Researcher: What is the target?

Modeller: Mammalian ribosomal protein L23a, a component of the large ribosomal subunit, or possibly one domain of it. The site is a largely hydrophobic surface where a helix lies beside a strand, near both chain ends.

Researcher: Here is the target sequence: MKKIEDNNTLVFIVEVKANKHQIKQAVKKLYDIDVAKVNTLIRPDGEKKAYVRLTPDYDALDVANKIGII

And the starting nanobody, numbered sequentially rather than by antibody convention: QVQLQESGGGLVQAGGSLRLSCAASGNTSIIDAMGWYRQAPGKEREFVAGIADVFLRYADSVKGRFTISRDNAKNTVYLQMNSLKPEDTAVYYCAALSLELDKMYWGQGTQVTVSS

The predicted pose of the binder on its target:
């Protein structure tokens, strides 16, 4: 997890083959947080990023600060 | 109990490439994340790259040059190191994290030396 976007969103680098359902399940499994929406894009260099919007019960900045262990 | 075995280290010229491997054995079902740390002489051990489920992470100093991957069985991880610099010289350690046990397992390390 590398940065925080506006709109309560975390940004991850993910495996190119990962789909939105796998990303959503992985966030729940690894961090035990609820996800409102996932969007993905593949950069020109082939890197895939996931934009994971959290439900209002969670604050992306607080979560980002706590996640540094993984 | 989890055991980690690194391989692939060695001496390479600046600008060269190396591929490190780490094979996990033992009770591998408890592993949630695997990755690489490194320690240069006189410095603290630092994170290099990691993989957890579908998520990949890289230290800023290696992003774009190093690529982490794993085999289909998910018990072996690889670190492809390209465009190596003398500052990449370090002992590279494989690490595995169990979230359930709140424990990190370490390999014995493999030396990477990048000469000018």
């Amino acid at each position: 997890m590398k940065k925080i976007e506006d709109n309560n969103t975390l940004v991850f680098i993910v495996e190119v083959k990962a789909n939105k359902h796998q990303i959503k399940q992985a966030v729940k499994k690894l961090y035990d947080i609820d996800v409102a929406k996932v969007n993905t894009l593949i950069r020109p260099d082939g890197e895939k990023k996931a934009y994971v919007r959290l439900t209002p019960d969670y604050d992306a900045l607080d979560v980002a600060n706590k996640i540094g262990i993984i | 109990q989890v055991q980690l075995q690194e391989s692939g280290g060695g001496l390479v010229q600046a600008g060269g490439s190396l591929r490190l491997s780490c094979a996990a054995s033992g009770n591998t079902s408890i592993i949630d994340a695997m990755g690489w740390y490194r320690q240069a002489p006189g410095k603290e051990r630092e994170f290099v790259a990691g993989i957890a489920d579908v998520f990949l992470r890289y230290a800023d100093s290696v992003k774009g040059r190093f690529t982490i991957s794993r085999d289909n069985a998910k018990n072996t991880v690889y670190l492809q190191m390209n465009s190596l610099k003398p500052e990449d010289t370090a002992v590279y350690y494989c690490a595995a994290l169990s979230l359930e046990l709140d424990k990190m397992y370490w390999g014995q390390g493999t030396q990477v030396t990048v000469s000018s």

Modeller: It meets the target mainly through CDR2. All structures and outcomes here are computed, not measured. Each trial is compared with the template, the best design so far.

Researcher: What does D32E+F55V do?

Modeller: Predicted affinity is lower. CDR2's F55 lies across the target's F12, V14, I23, A26, V27, L30 and Y31, whereas valine reaches only L30. Binder R57 also loses its hydrogen bond to target I70. Valine may be too short, though D32E, at the fringe in CDR1, could contribute.

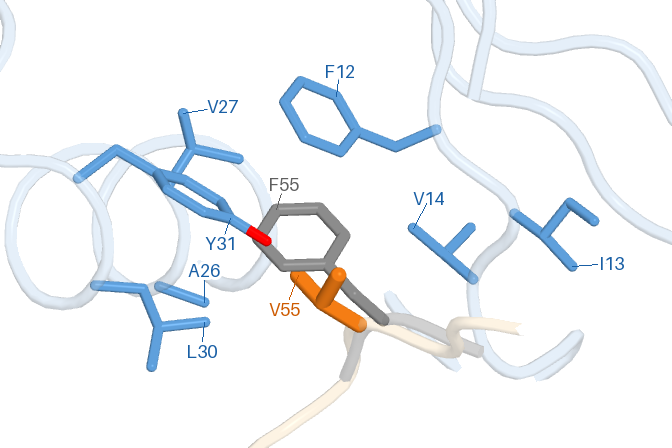
F55V near target F12, V27 and L30, with the old side chain gray, the new one orange and target residues blue. Here and below, any dashes link polar atoms that lie close in one sampled model; only those that persist from model to model count as bonds in the text.

Researcher: And D32E+D53P?

Modeller: It is computed to be highly unfavorable, and no reliable complex emerges. CDR2's D53 ordinarily rests against target A26. Proline might distort that loop, but its effect is not separated from D32E's.

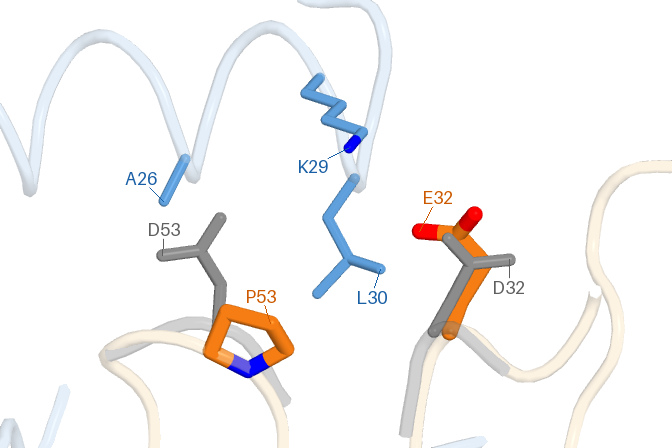
D32E+D53P near target A26, K29 and L30.

Researcher: How about D53F+V54E?

Modeller: Predicted affinity is much lower, with no trustworthy placement. In the template, V54 contacts target A18 and I23 and pairs its backbone with E15. Glutamate there could bring charge into a nonpolar spot, or F53 could crowd the helix.

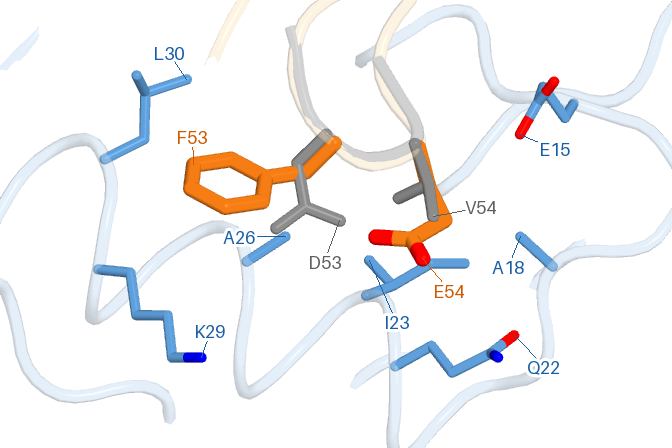
D53F+V54E near target E15, I23 and A26.

Researcher: What of I51K+V54W?

Modeller: This is far inferior by the score, and its position on the target is uncertain. CDR2's I51 normally leans on target E15. Lysine might complement that acid, but tryptophan may be too bulky for V54's place. Neither is tested alone.

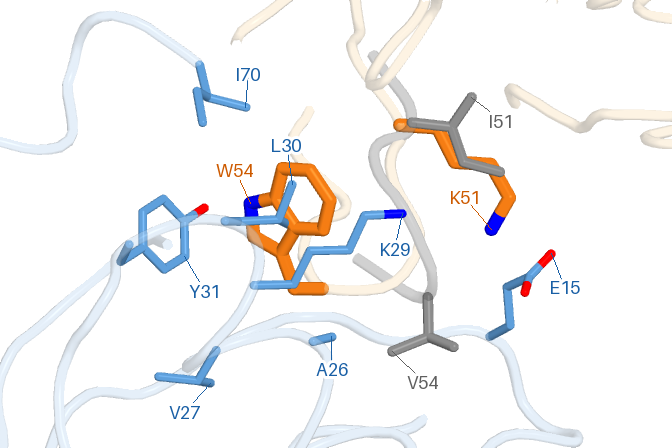
I51K+V54W laid onto the template's pose, near target E15, A26 and L30.

Researcher: What happens with F55L?

Modeller: It is predicted to bind more tightly and becomes the template. Leucine's own contacts narrow to target A26 and V27, but binder F47 gains target I70, V54 gains Q22, and L99 gains K29. A smaller hydrophobic side chain may let the rest of the nanobody settle closer.

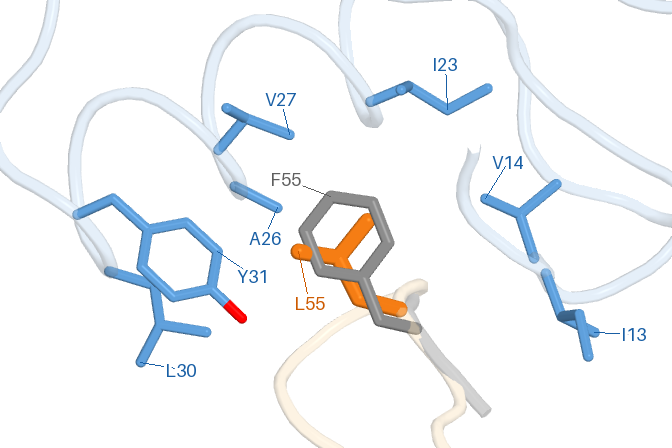
F55L near target A26, V27 and L30.

Researcher: And R57T?

Modeller: That is computed to be unfavorable. CDR2's R57 only grazes target G68 and I69 in this template. Threonine contacts target M1 instead, while binder A33 loses target I70, suggesting a looser hold on the C-terminal tail.

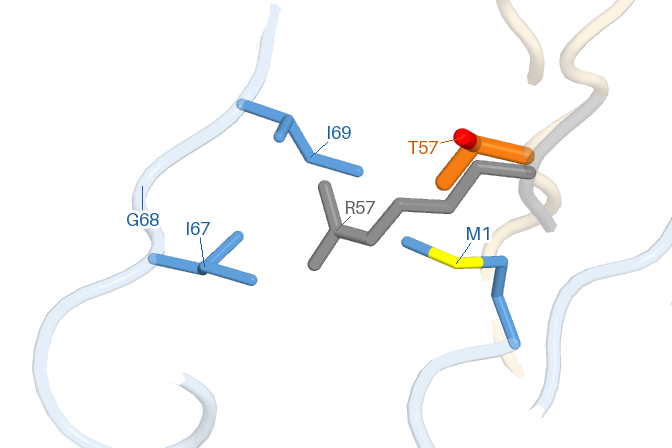
R57T near target M1, G68 and I69.

Researcher: What about G50V+I51L?

Modeller: Predicted affinity is lower. Both CDR2 positions have only marginal contact, before and after. Binder A33 and F47 come away from target I70, and L99 from target K29, outweighing, it seems, L55's new contact with target L30. Extra bulk at 50 may displace the tail.

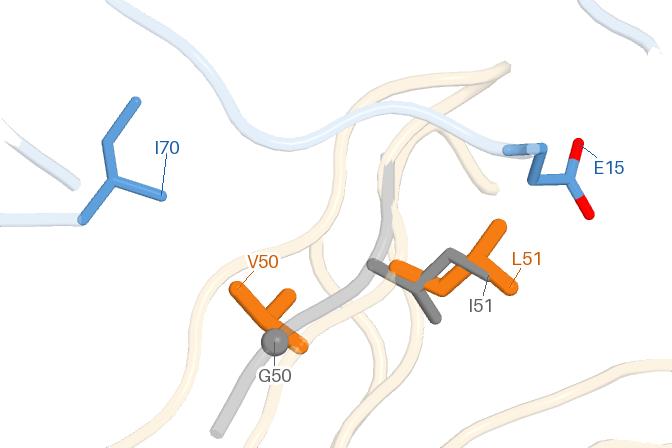
G50V+I51L near target E15 and I70.

Researcher: How does A33V+L99D fare?

Modeller: It is predicted to bind much more weakly. CDR3's L99 covers target K29 and L30, but aspartate holds neither. In CDR1, A33 sits against target I70, while valine only brushes L30. Binder D32's salt bridge to target K29 and F47's contact with I70 also go. Lost hydrophobic packing at either position could be responsible.

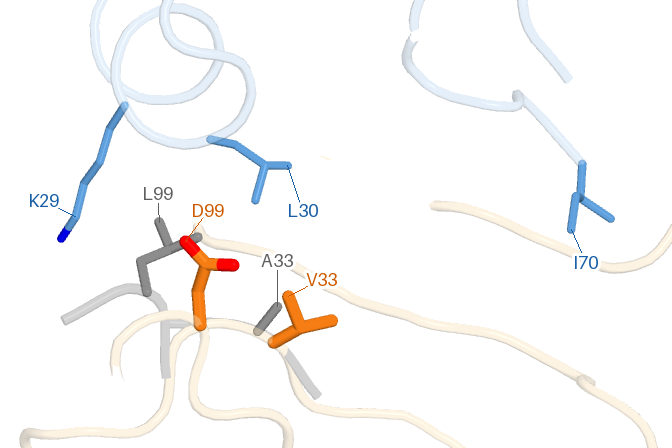
A33V+L99D near target K29, L30 and I70.

Researcher: And E100K?

Modeller: Predicted affinity is essentially unchanged, so the template stays. Neither side chain at this CDR3 position has lasting contact with the target, which probably explains why reversing the charge matters little. Binder Y37 gains target I69 as F47 loses target I70.

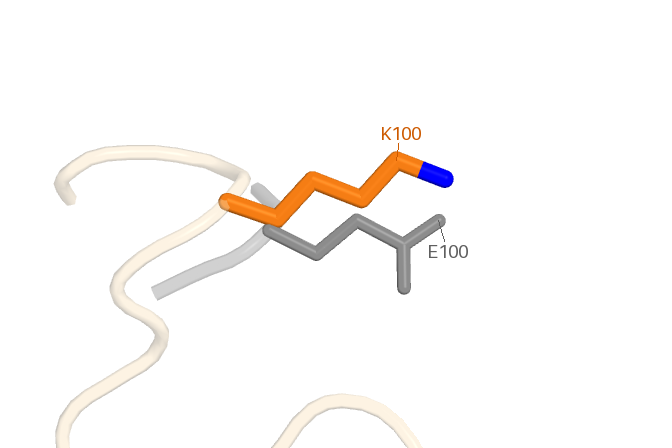
E100K, with no target residue close enough to draw.

Researcher: What does V54A do?

Modeller: Predicted affinity is much lower. Alanine keeps the backbone bond to target E15 and the contact with I23, but gives up A18 and Q22. Gains elsewhere, including a salt bridge from binder D53 to target K29, do not compensate. Valine's branches seem to fill an important space.

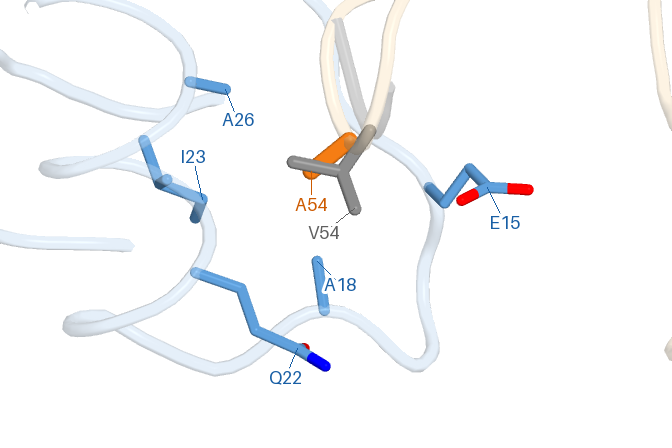
V54A near target A18, Q22 and I23.

Researcher: How about L97R+E100K?

Modeller: The pair is superior by the score and becomes the template. CDR3's L97 has no stable contact in the outgoing template, whereas arginine lies against target I70. Binder Y37 gains a hydrogen bond to I70's backbone, and R57 now contacts target I69. K100 stays clear of the target and is neutral alone, so L97R probably drives the gain, perhaps through its longer reach.

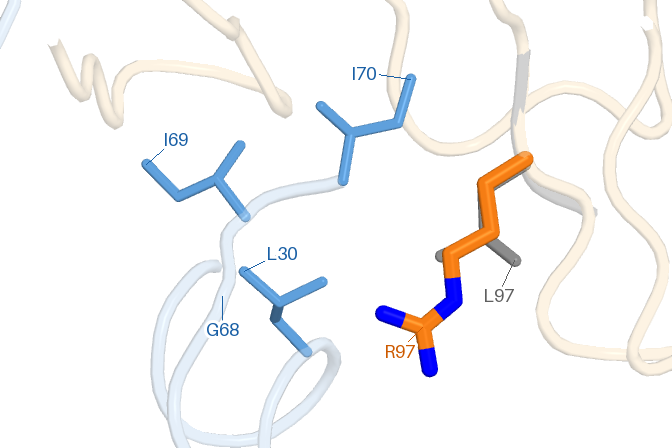
L97R near target I69 and I70.

Researcher: And G35R?

Modeller: It is computed to be strongly unfavorable. CDR1's G35 scarcely meets target I70, while arginine touches it and hydrogen-bonds to the backbones of I69 and I70. However, binder A33 and Y37 lose I70, and D32 loses its salt bridge to target K29. The arginine appears to take up room the tail needs.

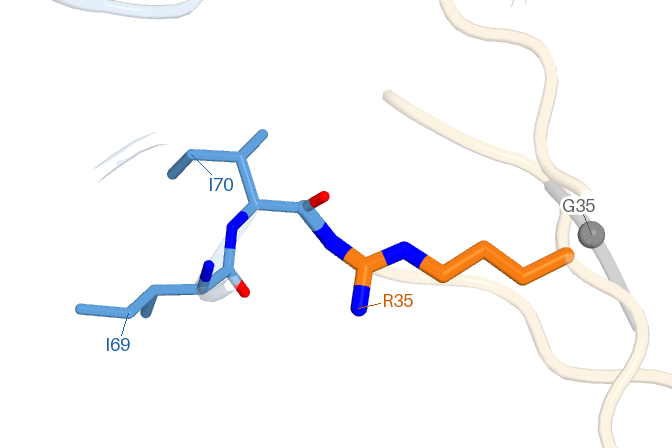
G35R near target I69 and I70.

Researcher: What of L55H+M104V?

Modeller: This variant is predicted to bind far more weakly. L55 now nestles against target F12, A26 and V27. Histidine keeps F12 and hydrogen-bonds to Y31, but leaves the other two. Shortening CDR3's M104 also removes a contact with target I70. Either nonpolar loss could matter.

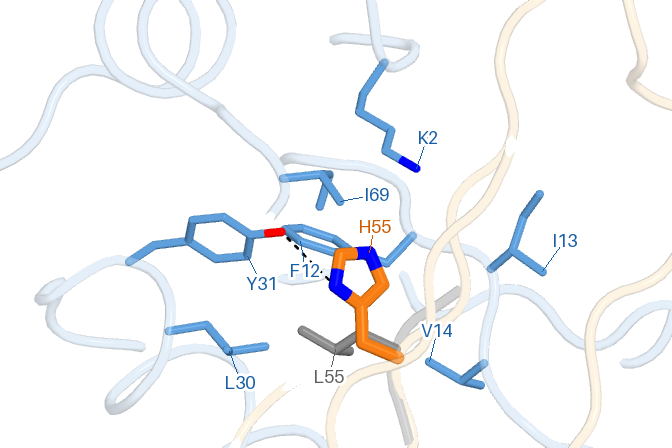
L55H near target F12, L30 and Y31.

Researcher: What happens with V54H+A95Y?

Modeller: It is inferior by the score. Histidine adds a hydrogen bond to target E15 and keeps A18 and Q22, but loses I23. CDR3 position 95 only skims target I70 with either side chain, yet binder Y37 and M104 both lose I70. Poorer packing at 54 or crowding by tyrosine could explain it.

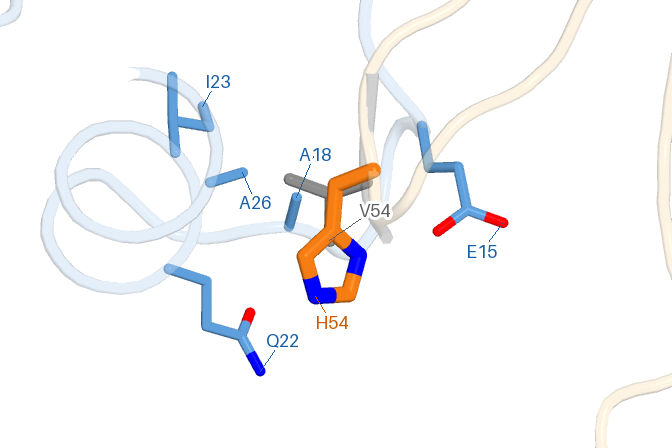
V54H near target E15, A18 and I23.

Researcher: And G35D+Y58R?

Modeller: Predicted affinity is far lower. CDR2 position 58 trades tyrosine's packing against target I13 for a salt bridge to target E47. D35 makes no lasting contact, and binder A33, Y37 and F47 all lose target I70. That resembles G35R and suggests that 35 needs to stay small, although Y58R may add to the loss.

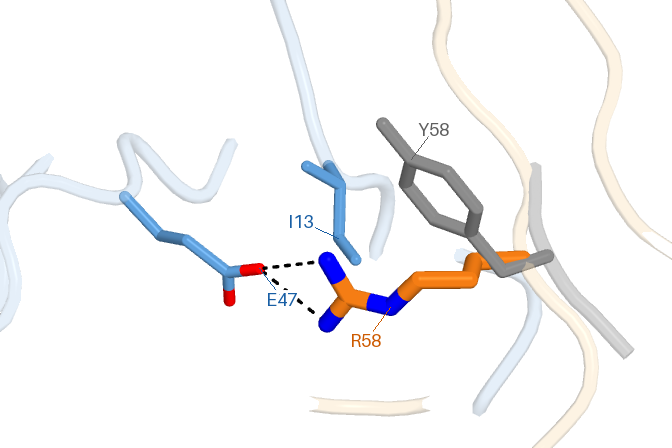
Y58R near target I13 and E47.

Researcher: How does G50L+R57S fare?

Modeller: It is computed to be very unfavorable. Leucine presses on target I69 and I70, which glycine hardly reaches. Serine removes R57's possible repulsion with target K2 and hydrogen-bonds to M1's backbone, but gives up I69. Again binder A33, Y37 and F47 lose I70, so either substitution may be shifting the tail.

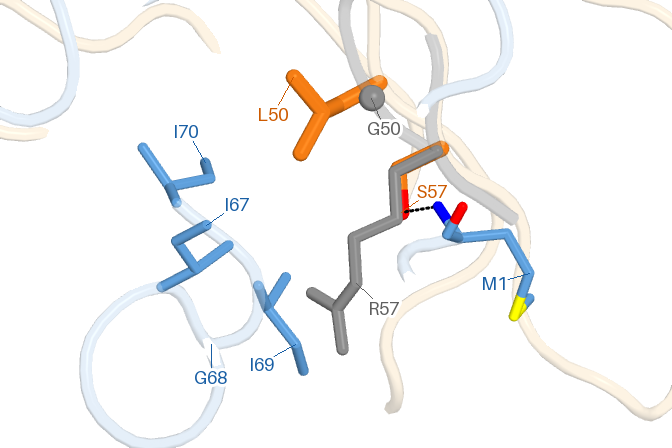
G50L+R57S near target M1, I69 and I70.

Researcher: Which design is best overall?

Modeller: The one carrying F55L+L97R+E100K. It is predicted to bind much more tightly than the start, with a confidently modelled interface.

Its sequence is: QVQLQESGGGLVQAGGSLRLSCAASGNTSIIDAMGWYRQAPGKEREFVAGIADVLLRYADSVKGRFTISRDNAKNTVYLQMNSLKPEDTAVYYCAARSLKLDKMYWGQGTQVTVSS

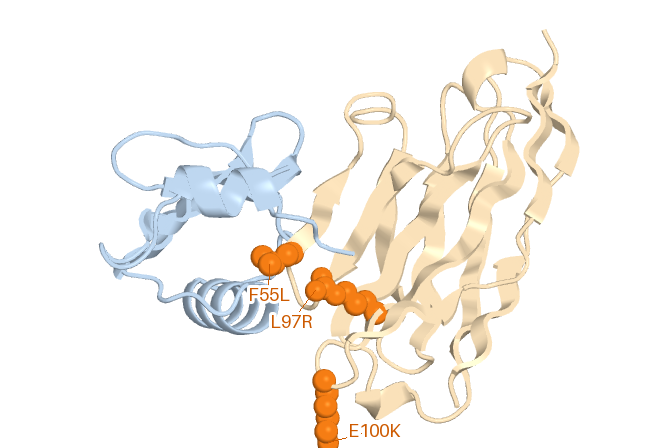
The whole final complex, with the target pale blue, the binder pale orange and side chains that differ from the start as orange spheres.

Researcher: What does this target want from a binder?

Modeller: The predictions favor a CDR2 that pairs its backbone with the target's strand and fits medium-sized hydrophobic side chains against the helix. Binder V54 bonds to target E15 and fills the space by A18, Q22 and I23, while binder L56 bonds to target M1 and I13. Leucine is preferred to phenylalanine at 55, against target F12, A26 and V27. Binder Y58 covers target I13, and L99 covers target L30. Salt bridges link binder D32 to target K29 and binder R70 to target E15.

They also favor a cradle for the target's terminal I70, formed by binder A33, Y37, F47, R97 and M104, with R57 against target I69. Glycines at 35 and 50 seem to leave the necessary room, while position 100 accepts either charge.

The predictions disfavor shrinking V54 or shortening R57 and, less certainly, enlarging 50 or putting polar side chains at 54, 55 or 99. A side chain at 35 is best avoided too, since even new hydrogen bonds there fail to offset the disturbed cradle.